# Reading side-chain swaps in a minibinder for a bacterial response regulator

The target is a response regulator from Candidatus Binatus sp., possibly just one domain of it: MQSDPEREGPDILVVEDDEDAREALVALLQMKGYHAVPAGNGREALDYLDQASAPELIILDLWMPVMDGWQFRAEQARNPRLAHIPVIVVTALSDRADIDANEVIIKPVDVDRLLTKVDQYCRREPRP

The starting design is a 74-residue minibinder: MEEFIEEIIEILREFGVGEPAIKKLLKMLRYFSDLTKDQIIDIVVEFFKKTNDDKSDEPVKELKKKLKKLAKKQ

Modelled complex:
């Protein structure tokens, strides 16, 4: 367990089990000036959130091992510290399930749509 | 667009990028829809930058120049 008072929390937490997809999202967001951190499933995401300042936005995949996106959202909703963090769900068309989220984006991800929504939910402005 | 990507792959091979890294890049590109050529170039350059580590910026600048030139050959 590590507390670092000098560290600033991320703008965005990216929760995605596919390493290539996760790296693609993080790279895109960081190229646009957002501080994005990865998590490989809902459990890793919750473990990160227990140790760090909350992000301004979560990008969440639904199908993941260990703890899936639905389970993560349930845990988030029960935790008053986390419940208000906006969530963009990214999912495959065939996995389009009824989930309570601020936005749902269907894979493959439209870059302009994603970045527009990220800009709407992140309070910190990206830096070129 | 498929021809553009294939030419990017050949350029990356000229820059010493191995097949496993190229395969990873292609999977990353497929994650996004409706990428423009400029967006593809940005992603490829950033990917190469990370795999090129702390070597001089010259290979990265040369790659970007070649990709920009490739995009304009239409």
């Amino acid at each position: 367990m590590q507390s670092d008072p000098e560290r600033e929390g991320p703008d965005i937490l990216v929760v995605e089990d596919d390493e290539d997809a996760r790296e693609a999202l993080v790279a895109l967001l960081q190229m646009k000036g957002y501080h994005a951190v990865p998590a490989g499933n809902g459990r890793e995401a919750l473990d990160y959130l227990d140790q760090a300042s909350a992000p301004e936005l979560i990008i969440l995949d639904l199908w993941m091992p260990v703890m899936d996106g639905w389970q993560f959202r349930a845990e988030q909703a029960r935790n008053p510290r986390l419940a208000h963090i906006p969530v963009i769900v990214v999912t495959a068309l065939s996995d389009r399930a009824d989930i309570d989220a601020n936005e749902v984006i269907i894979k493959p991800v439209d870059v302009d749509r994603l970045l527009t929504k990220v800009d709407q939910y992140c309070r910190r402005e990206p830096r070129p | 667009m498929e021809e553009f990507i294939e030419e990017i792959i050949e350029i990356l091979r000229e820059f010493g990028v191995g097949e496993p890294a190229i395969k990873k890049l292609l999977k990353m590109l497929r994650y996004f829809s409706d990428l423009t050529k400029d967006q593809i170039i940005d992603i490829v350059v950033e990917f190469f930058k990370k795999t090129n580590d702390d070597k001089s910026d010259e290979p990265v600048k040369e790659l970007k120049k070649k990709l920009k030139k490739l995009a304009k050959k239409q």

The site on the target combined a helical stretch from Glu19 to Met31 with a loop, Pro108 to Asp110, and the helix that follows it. Ala21, Ala24, Leu25, Leu28, Val109 and Val111 formed a hydrophobic patch, bordered by acidic Glu19, Asp20 and Glu23 on one side and Asp110 and Asp112 on the other. The binder met this surface with its second helix, its third helix and the loop between them.

All structures and binding changes here came from a computational model, and none was measured. Each trial was made from, and compared with, the best design so far, called the parent.

## Trial 1

With the binder's Arg30 swapped to Lys and Phe32 to Thr, affinity seemed, by prediction, far lower than the parent's. Arg30, on the second helix, had only grazed target Pro108, whereas Phe32 reached from the loop to target Ala24, Leu25, Leu28, Val109 and Val111. The variant could not be placed reliably. A small, polar threonine would cover little of that patch, making it the likelier culprit, though the swaps were not separated. Neither was kept.

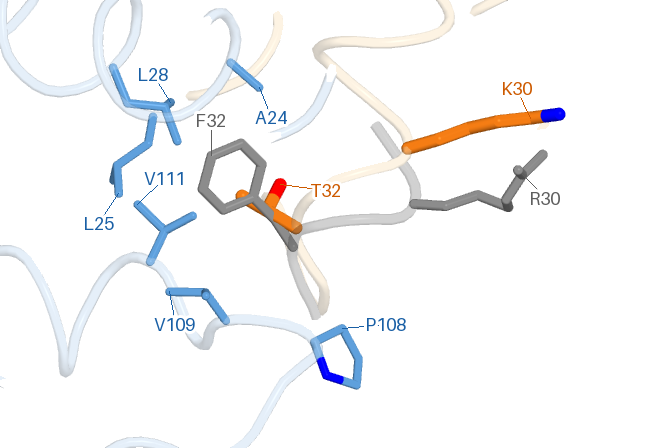
Phe32 to Thr and Arg30 to Lys near target Leu28, Pro108 and Val109, with old side chains in gray, new ones in orange and target residues in blue. Throughout, dashed lines are the polar contacts of just the one model drawn; only those that persist from model to model count as bonds in the text.

## Trial 2

Swapping Ile43 to Pro and Glu46 to Ile in the binder's third helix gave weaker computed binding. Ile43 had brushed target Met31 and Glu46 had rested against it, but the variant's position was uncertain. Proline lacks the backbone NH that a helix needs, so it may have distorted this one and masked any effect of Ile46. The parent stayed.

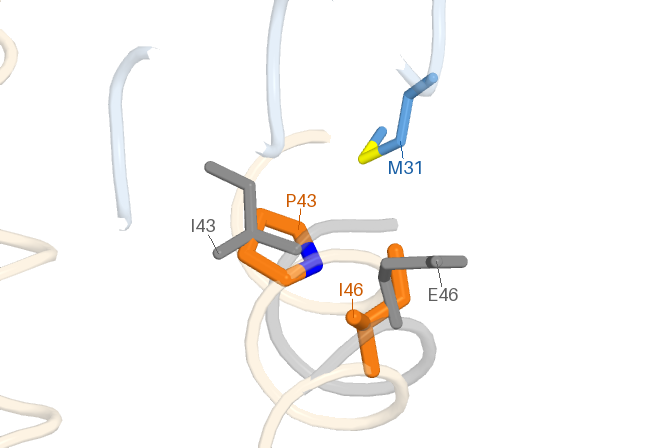
Glu46 to Ile and Ile43 to Pro beside target Met31.

## Trial 3

When Met28 to Asn and Tyr31 to Met went into the binder's second helix, predicted affinity held about steady. Asn28 still touched target Ala24 but lost Asp20. The new methionine kept tyrosine's contacts with target Ala21, Leu25 and Lys107 and added Ala24. It no longer leaned on target Val109, although their backbone hydrogen bond survived. The aromatic ring therefore looked dispensable, unless the swaps offset each other. The variant was not adopted.

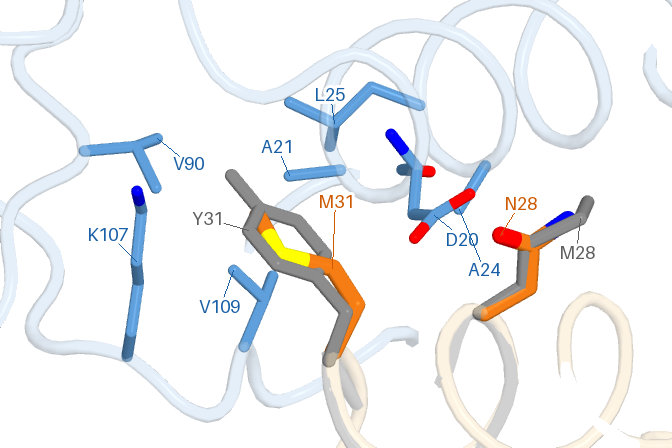
Tyr31 to Met and Met28 to Asn near target Asp20, Ala21, Ala24 and Val109.

## Trial 4

With binder Tyr31 swapped to Trp alone, the interaction was predicted to be disfavoured. Tyrosine had fitted among target Ala21, Leu25, Lys107 and Val109, while the tryptophan variant found no convincing arrangement. The larger ring may have crowded a spot where the backbones must approach closely enough to hydrogen bond. Tyr31 was retained.

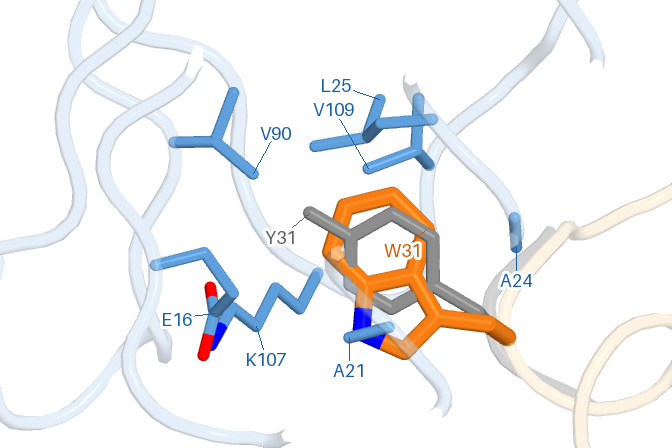
Tyr31 to Trp among target Ala21, Leu25, Lys107 and Val109.

## Trial 5

The variant carrying Ser33 to Glu and Leu35 to Tyr in the binder's loop showed poorer predicted binding. Ser33 had hydrogen bonded to the target backbone at Pro108, Val109 and Asp110, and Leu35 had lain against target Val111. No dependable complex emerged. Glutamate would bring extra length and a negative charge near Asp110, and tyrosine extra bulk, so either could have been responsible. Both were dropped.

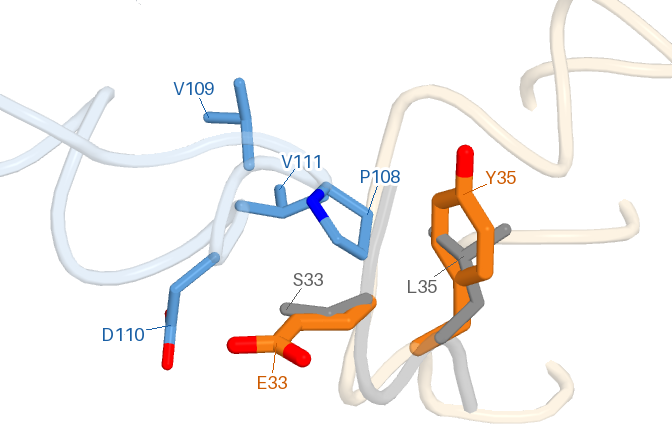
Ser33 to Glu and Leu35 to Tyr along target Pro108 to Val111.

## Trial 6

With Phe32 to Trp and Asp34 to Asn in the binder's loop, modelled affinity appeared far higher than the parent's. Trp32 kept all of phenylalanine's hydrophobic partners and also reached target Leu114. Asp34 had sat close to the like charge of target Asp110, whereas neutral Asn34 hydrogen bonded to it. Binder Tyr31 also gained contact with target Ala24.

Fuller coverage of the patch and relief of repulsion were both plausible gains, but their shares could not be told apart. This variant became the parent.

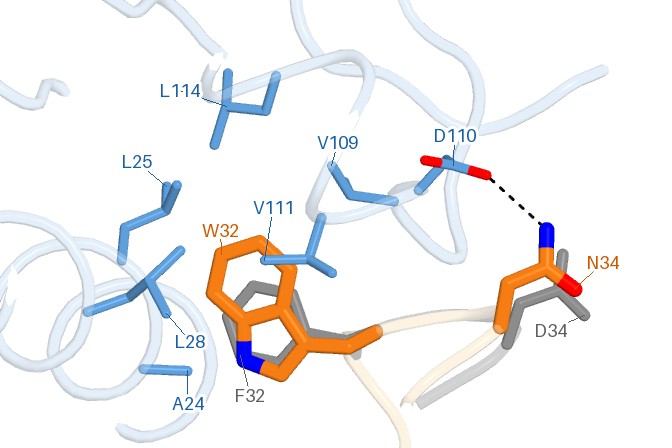
Phe32 to Trp and Asp34 to Asn against target Leu28, Asp110, Val111 and Leu114.

## Trial 7

For binder Glu3 to Arg together with Tyr31 to Val, the computation gave tighter binding. Position 3, on the first helix, had no lasting target contact before or after. Val31 kept target Ala21, Ala24 and the backbone bond to Val109, but gave up tyrosine's packing with Leu25, Lys107 and Val109.

The contacts alone did not explain the gain. A compact residue may have sat more easily beside Trp32, or Arg3 may have made the binder's overall charge better suited to an acidic site. Both swaps were carried forward.

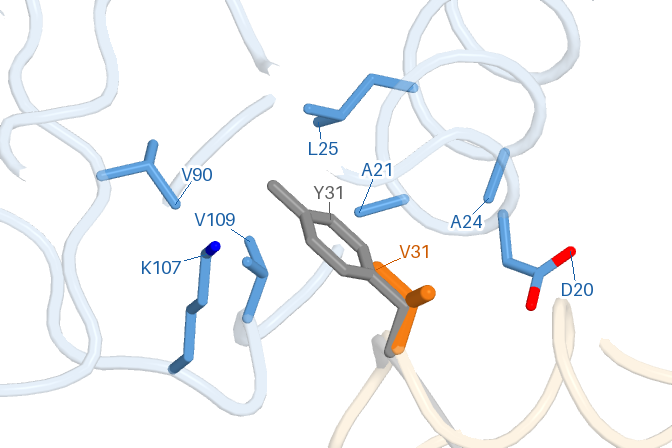
Tyr31 to Val near target Ala21, Ala24, Leu25 and Val109.

## Trial 8

When Lys24 to Asn was put into the binder's second helix, predicted affinity fell sharply. Lysine had formed salt bridges with target Asp20 and Glu23, while the short, neutral asparagine held no steady contact. Binder Gln39 picked up contact with target Val111, evidently too little to compensate. Because this swap came alone, it was good evidence that the salt bridges mattered. Lys24 stayed.

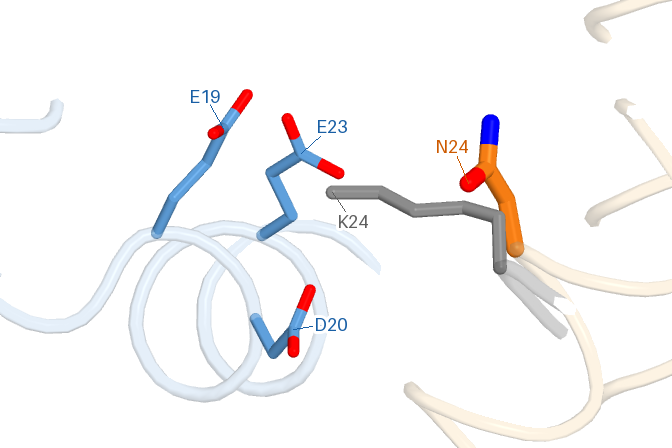
Lys24 to Asn opposite target Glu19, Asp20 and Glu23.

## Trial 9

Under binder Lys24 to Pro and Gln39 to Arg, the modelled interaction was strongly disfavoured. The parent had Lys24's salt bridges and a hydrogen bond from Gln39, on the third helix, to target Asp112. The variant had no trustworthy placement. Proline removed the charge and probably strained the second helix, so little could be learned about arginine near Asp112. Neither swap was kept.

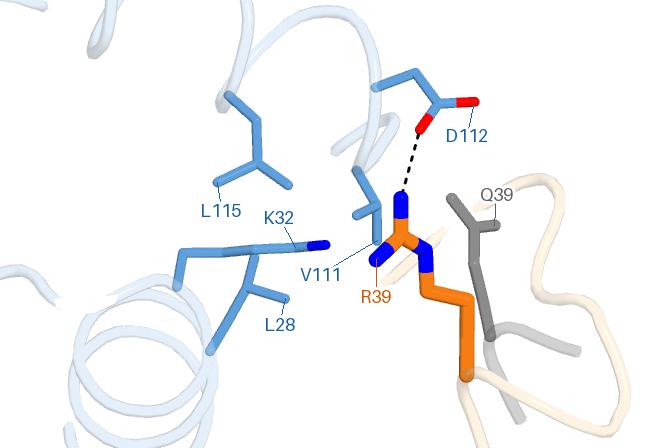
Gln39 to Arg near target Val111, Asp112 and Leu115.

## Trial 10

The binder with Ser33 to Thr and Ile43 to Thr showed much poorer predicted binding. Thr33 touched target Pro108 and Asp110 and kept the backbone bond to Val109, but lost serine's hydrogen bonds to the backbone of Pro108 and Asp110. Position 43 still only skimmed target Met31. Threonine's added methyl group may have turned the hydroxyl at 33 away from its partners, although Thr43 could also have weakened the helix. The parent was unchanged.

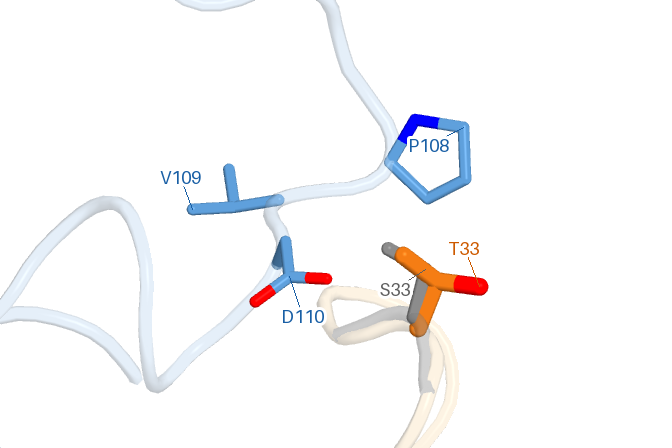
Ser33 to Thr beside target Pro108, Val109 and Asp110.

## Trial 11

With binder Trp32 returned to Phe and Lys55 swapped to Ala, computed affinity seemed lower than the parent's. Phe32 held the rest of the patch but lost target Leu114, while binder Gln39 gained contact with target Val111. Position 55, in a loop, made no steady target contact either way. Since Asn34 remained, the result suggested that tryptophan had value of its own, though an indirect effect of Ala55 was possible. Both swaps were discarded.

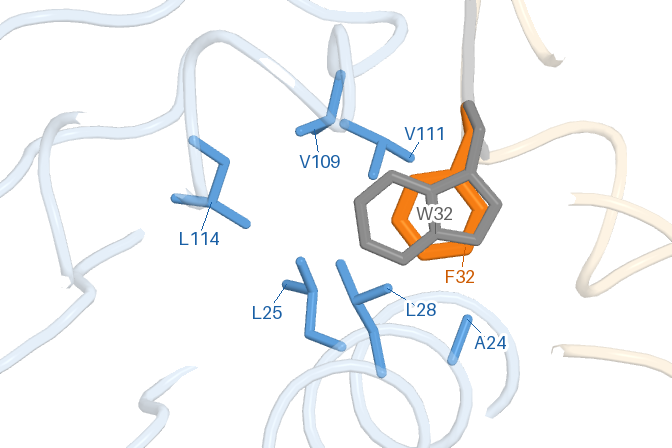
Trp32 to Phe over target Leu25, Leu28, Val111 and Leu114.

## Trial 12

Swapping Trp32 to Val and Ser33 to Leu in the binder's loop gave far weaker computed binding. These neighbours had covered the hydrophobic patch and hydrogen bonded to the target's loop, and without them the model settled on no clear complex. Valine is hydrophobic but probably too short to span the patch, and leucine has no hydroxyl. Either loss could have sufficed, and the parent stood.

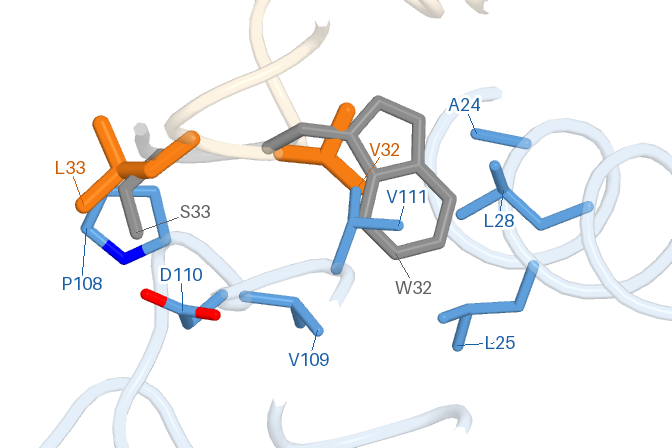
Trp32 to Val and Ser33 to Leu near target Leu28, Pro108, Val109 and Asp110.

## Trial 13

When Met28 to Glu and Gln39 to Asp went into the binder, predicted affinity dropped. Met28 had lain against target Glu23 and Ala24. Glu28 kept Ala24 but brought its charge close to target Asp20 and Glu23, while Asp39 replaced the hydrogen bond to target Asp112 with another like-charge encounter. Repulsion at both acidic borders was the natural reading, and neither swap was retained.

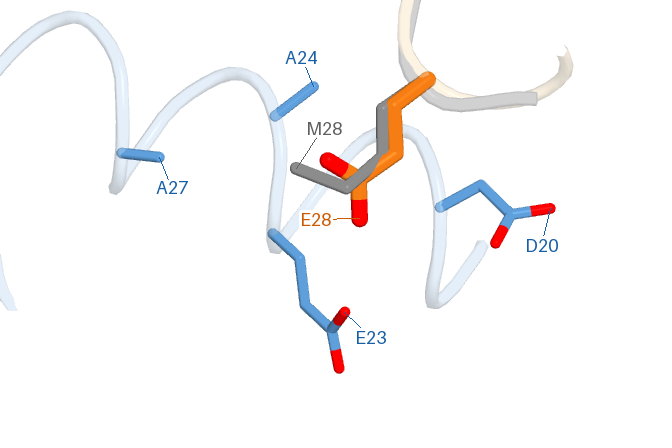
Met28 to Glu near target Asp20, Glu23 and Ala24.

## Trial 14

With binder Met28 to Leu and Trp32 to Phe, the interaction was expected to be less favourable. Leu28 kept target Glu23 and Ala24 and added Asp20, while Phe32 again fell short of target Leu114. The resemblance to trial 11, despite a different accompanying swap, strengthened the case for tryptophan and left leucine's own effect unresolved. The parent was kept.

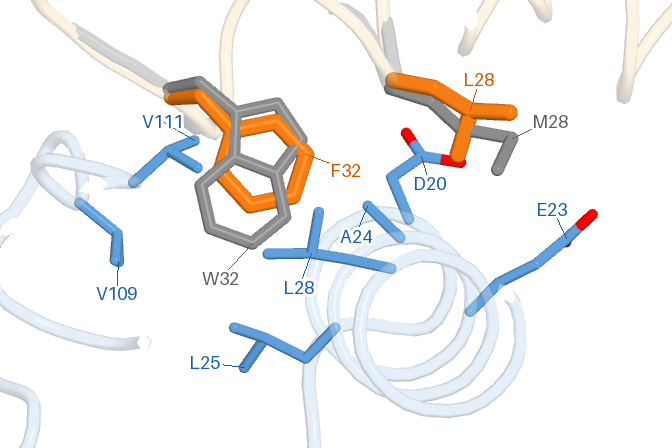
Trp32 to Phe and Met28 to Leu against target Asp20, Glu23, Ala24 and Leu28.

## Trial 15

The binder variant with Lys24 to Arg and Leu35 to Trp showed far poorer modelled binding. Lys24 had paired with target Asp20 and Glu23, and Leu35 had touched target Val111, but the variant's contacts were too uncertain to read. Arginine preserved charge while changing shape, and tryptophan may have crowded the loop, as tyrosine might have in trial 5. Neither was carried forward.

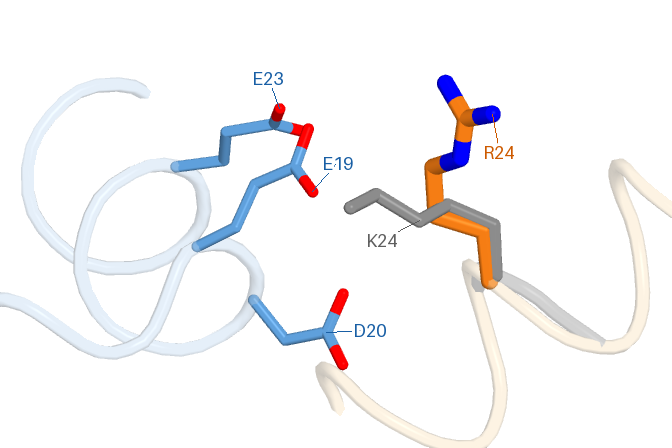
Lys24 to Arg near target Glu19, Asp20 and Glu23, with the variant laid onto the parent's pose.

## Trial 16

With binder Ser33 to Asn and Ile43 to Leu, predicted affinity appeared lower than the parent's. Asn33 kept target Pro108 and the backbone bond to Val109, but lost serine's hydrogen bonds to Pro108 and Asp110. Leu43 met target Met31 more fully, and binder Met28 gained target Asp20. The added packing apparently did not make up for the lost bonds, suggesting that position 33 needed serine's particular geometry. Both swaps were set aside.

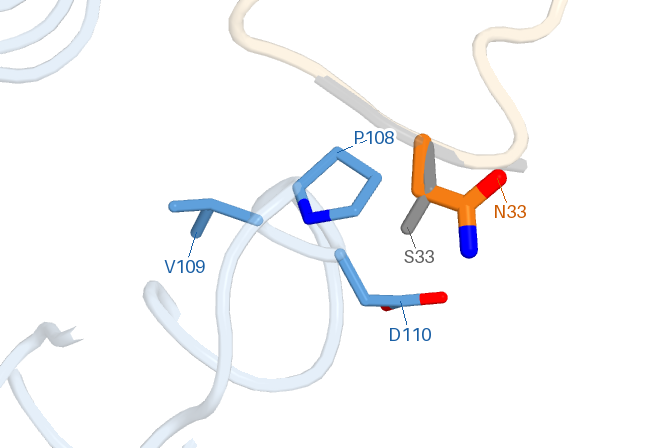
Ser33 to Asn beside target Pro108, Val109 and Asp110.

## Trial 17

For binder Lys24 to Phe with Asp42 to Thr, the computed result was much weaker binding. Lys24 had supplied the salt bridges, and Asp42, on the third helix, had rested on target Met31. The variant could not be positioned with confidence. An uncharged ring cannot pair with carboxylates, so trial 8 offered a likely explanation, while Thr42's part remained unknown. The parent stayed.

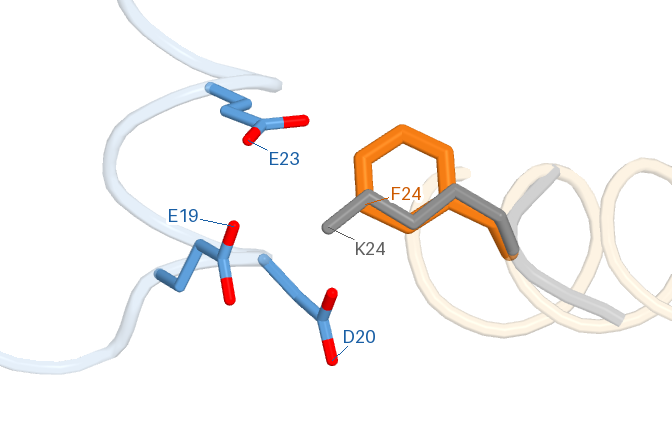
Lys24 to Phe near target Glu19, Asp20 and Glu23, with the variant superimposed on the parent's pose.

## Trial 18

When Lys24 to Arg was put into the binder alone, predicted affinity fell. Arginine only grazed target Asp20 and Glu23, where lysine had formed salt bridges. Positive charge was apparently not enough, perhaps because the longer side chain and its flat tip fitted these acids poorly. The loss was milder than in trial 15, suggesting that Trp35 had added to the cost there. Lys24 was retained.

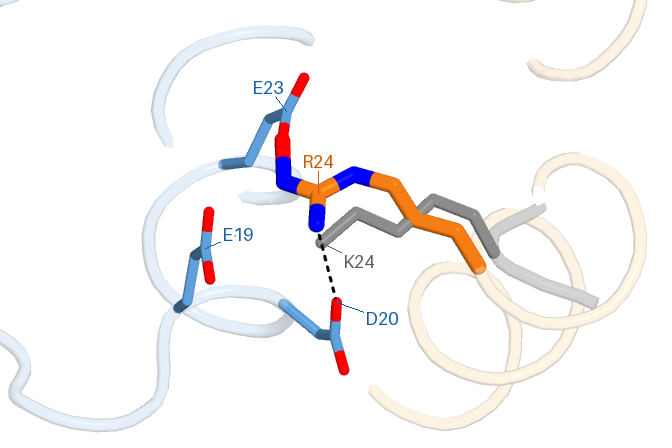
Lys24 to Arg facing target Glu19, Asp20 and Glu23.

## Trial 19

With Glu46 to Asp in the binder's third helix, the interaction was predicted to be favoured. Both residues lay against target Met31 and carried the same charge, so that contact did not explain the gain. The shorter side chain may simply have fitted this edge more comfortably. This variant became the parent.

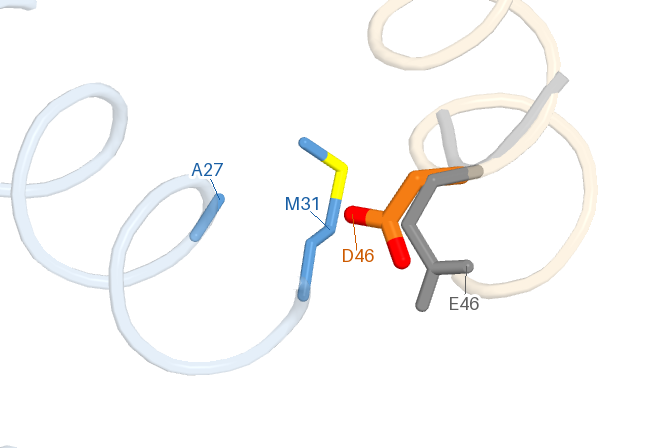
Glu46 to Asp beside target Ala27 and Met31.

## The final design

The best design overall came from trial 19: MERFIEEIIEILREFGVGEPAIKKLLKMLRVWSNLTKDQIIDIVVDFFKKTNDDKSDEPVKELKKKLKKLAKKQ

It carried Glu3 to Arg, Tyr31 to Val, Phe32 to Trp, Asp34 to Asn and Glu46 to Asp. Its predicted binding was far better than that of the starting design, and its interface was modelled with confidence. At the edges, binder Lys27 rested on target Asp20, and binder Lys50 hydrogen bonded to target Gln30.

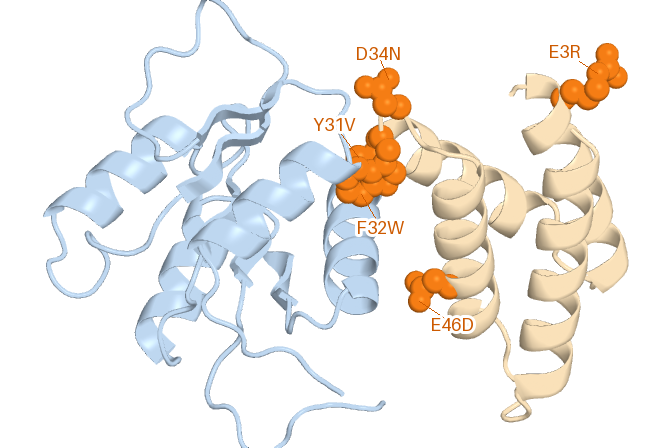
The final complex, with the target in pale blue, the binder in pale orange and side chains that differ from the start as orange spheres.

## What this target wants from a binder

The predictions favoured an interface carried by binder positions 24, 32 and 33. Position 32 did best with tryptophan, spanning the target's hydrophobic patch as far as Leu114. Position 33 did best with serine, hydrogen bonding to the backbone of the target's loop, although its replacements always came with another swap. Position 24 did best with lysine, paired with target Asp20 and Glu23, and even arginine fell short.

Around these anchors, the model preferred a compact Val31 that preserved the backbone bond to target Val109, neutral Asn34 and Gln39 facing target Asp110 and Asp112, and the short Asp46 beside target Met31. Val31 and Asn34 each arrived with a second swap, so their separate contributions remained uncertain.

The predictions argued against acids at binder positions 28, 34 and 39, small residues at 32, tryptophan at 31, large rings at 35 and proline in the contacting helices. Of these cautions, only the one against Trp31 rested on a swap made alone.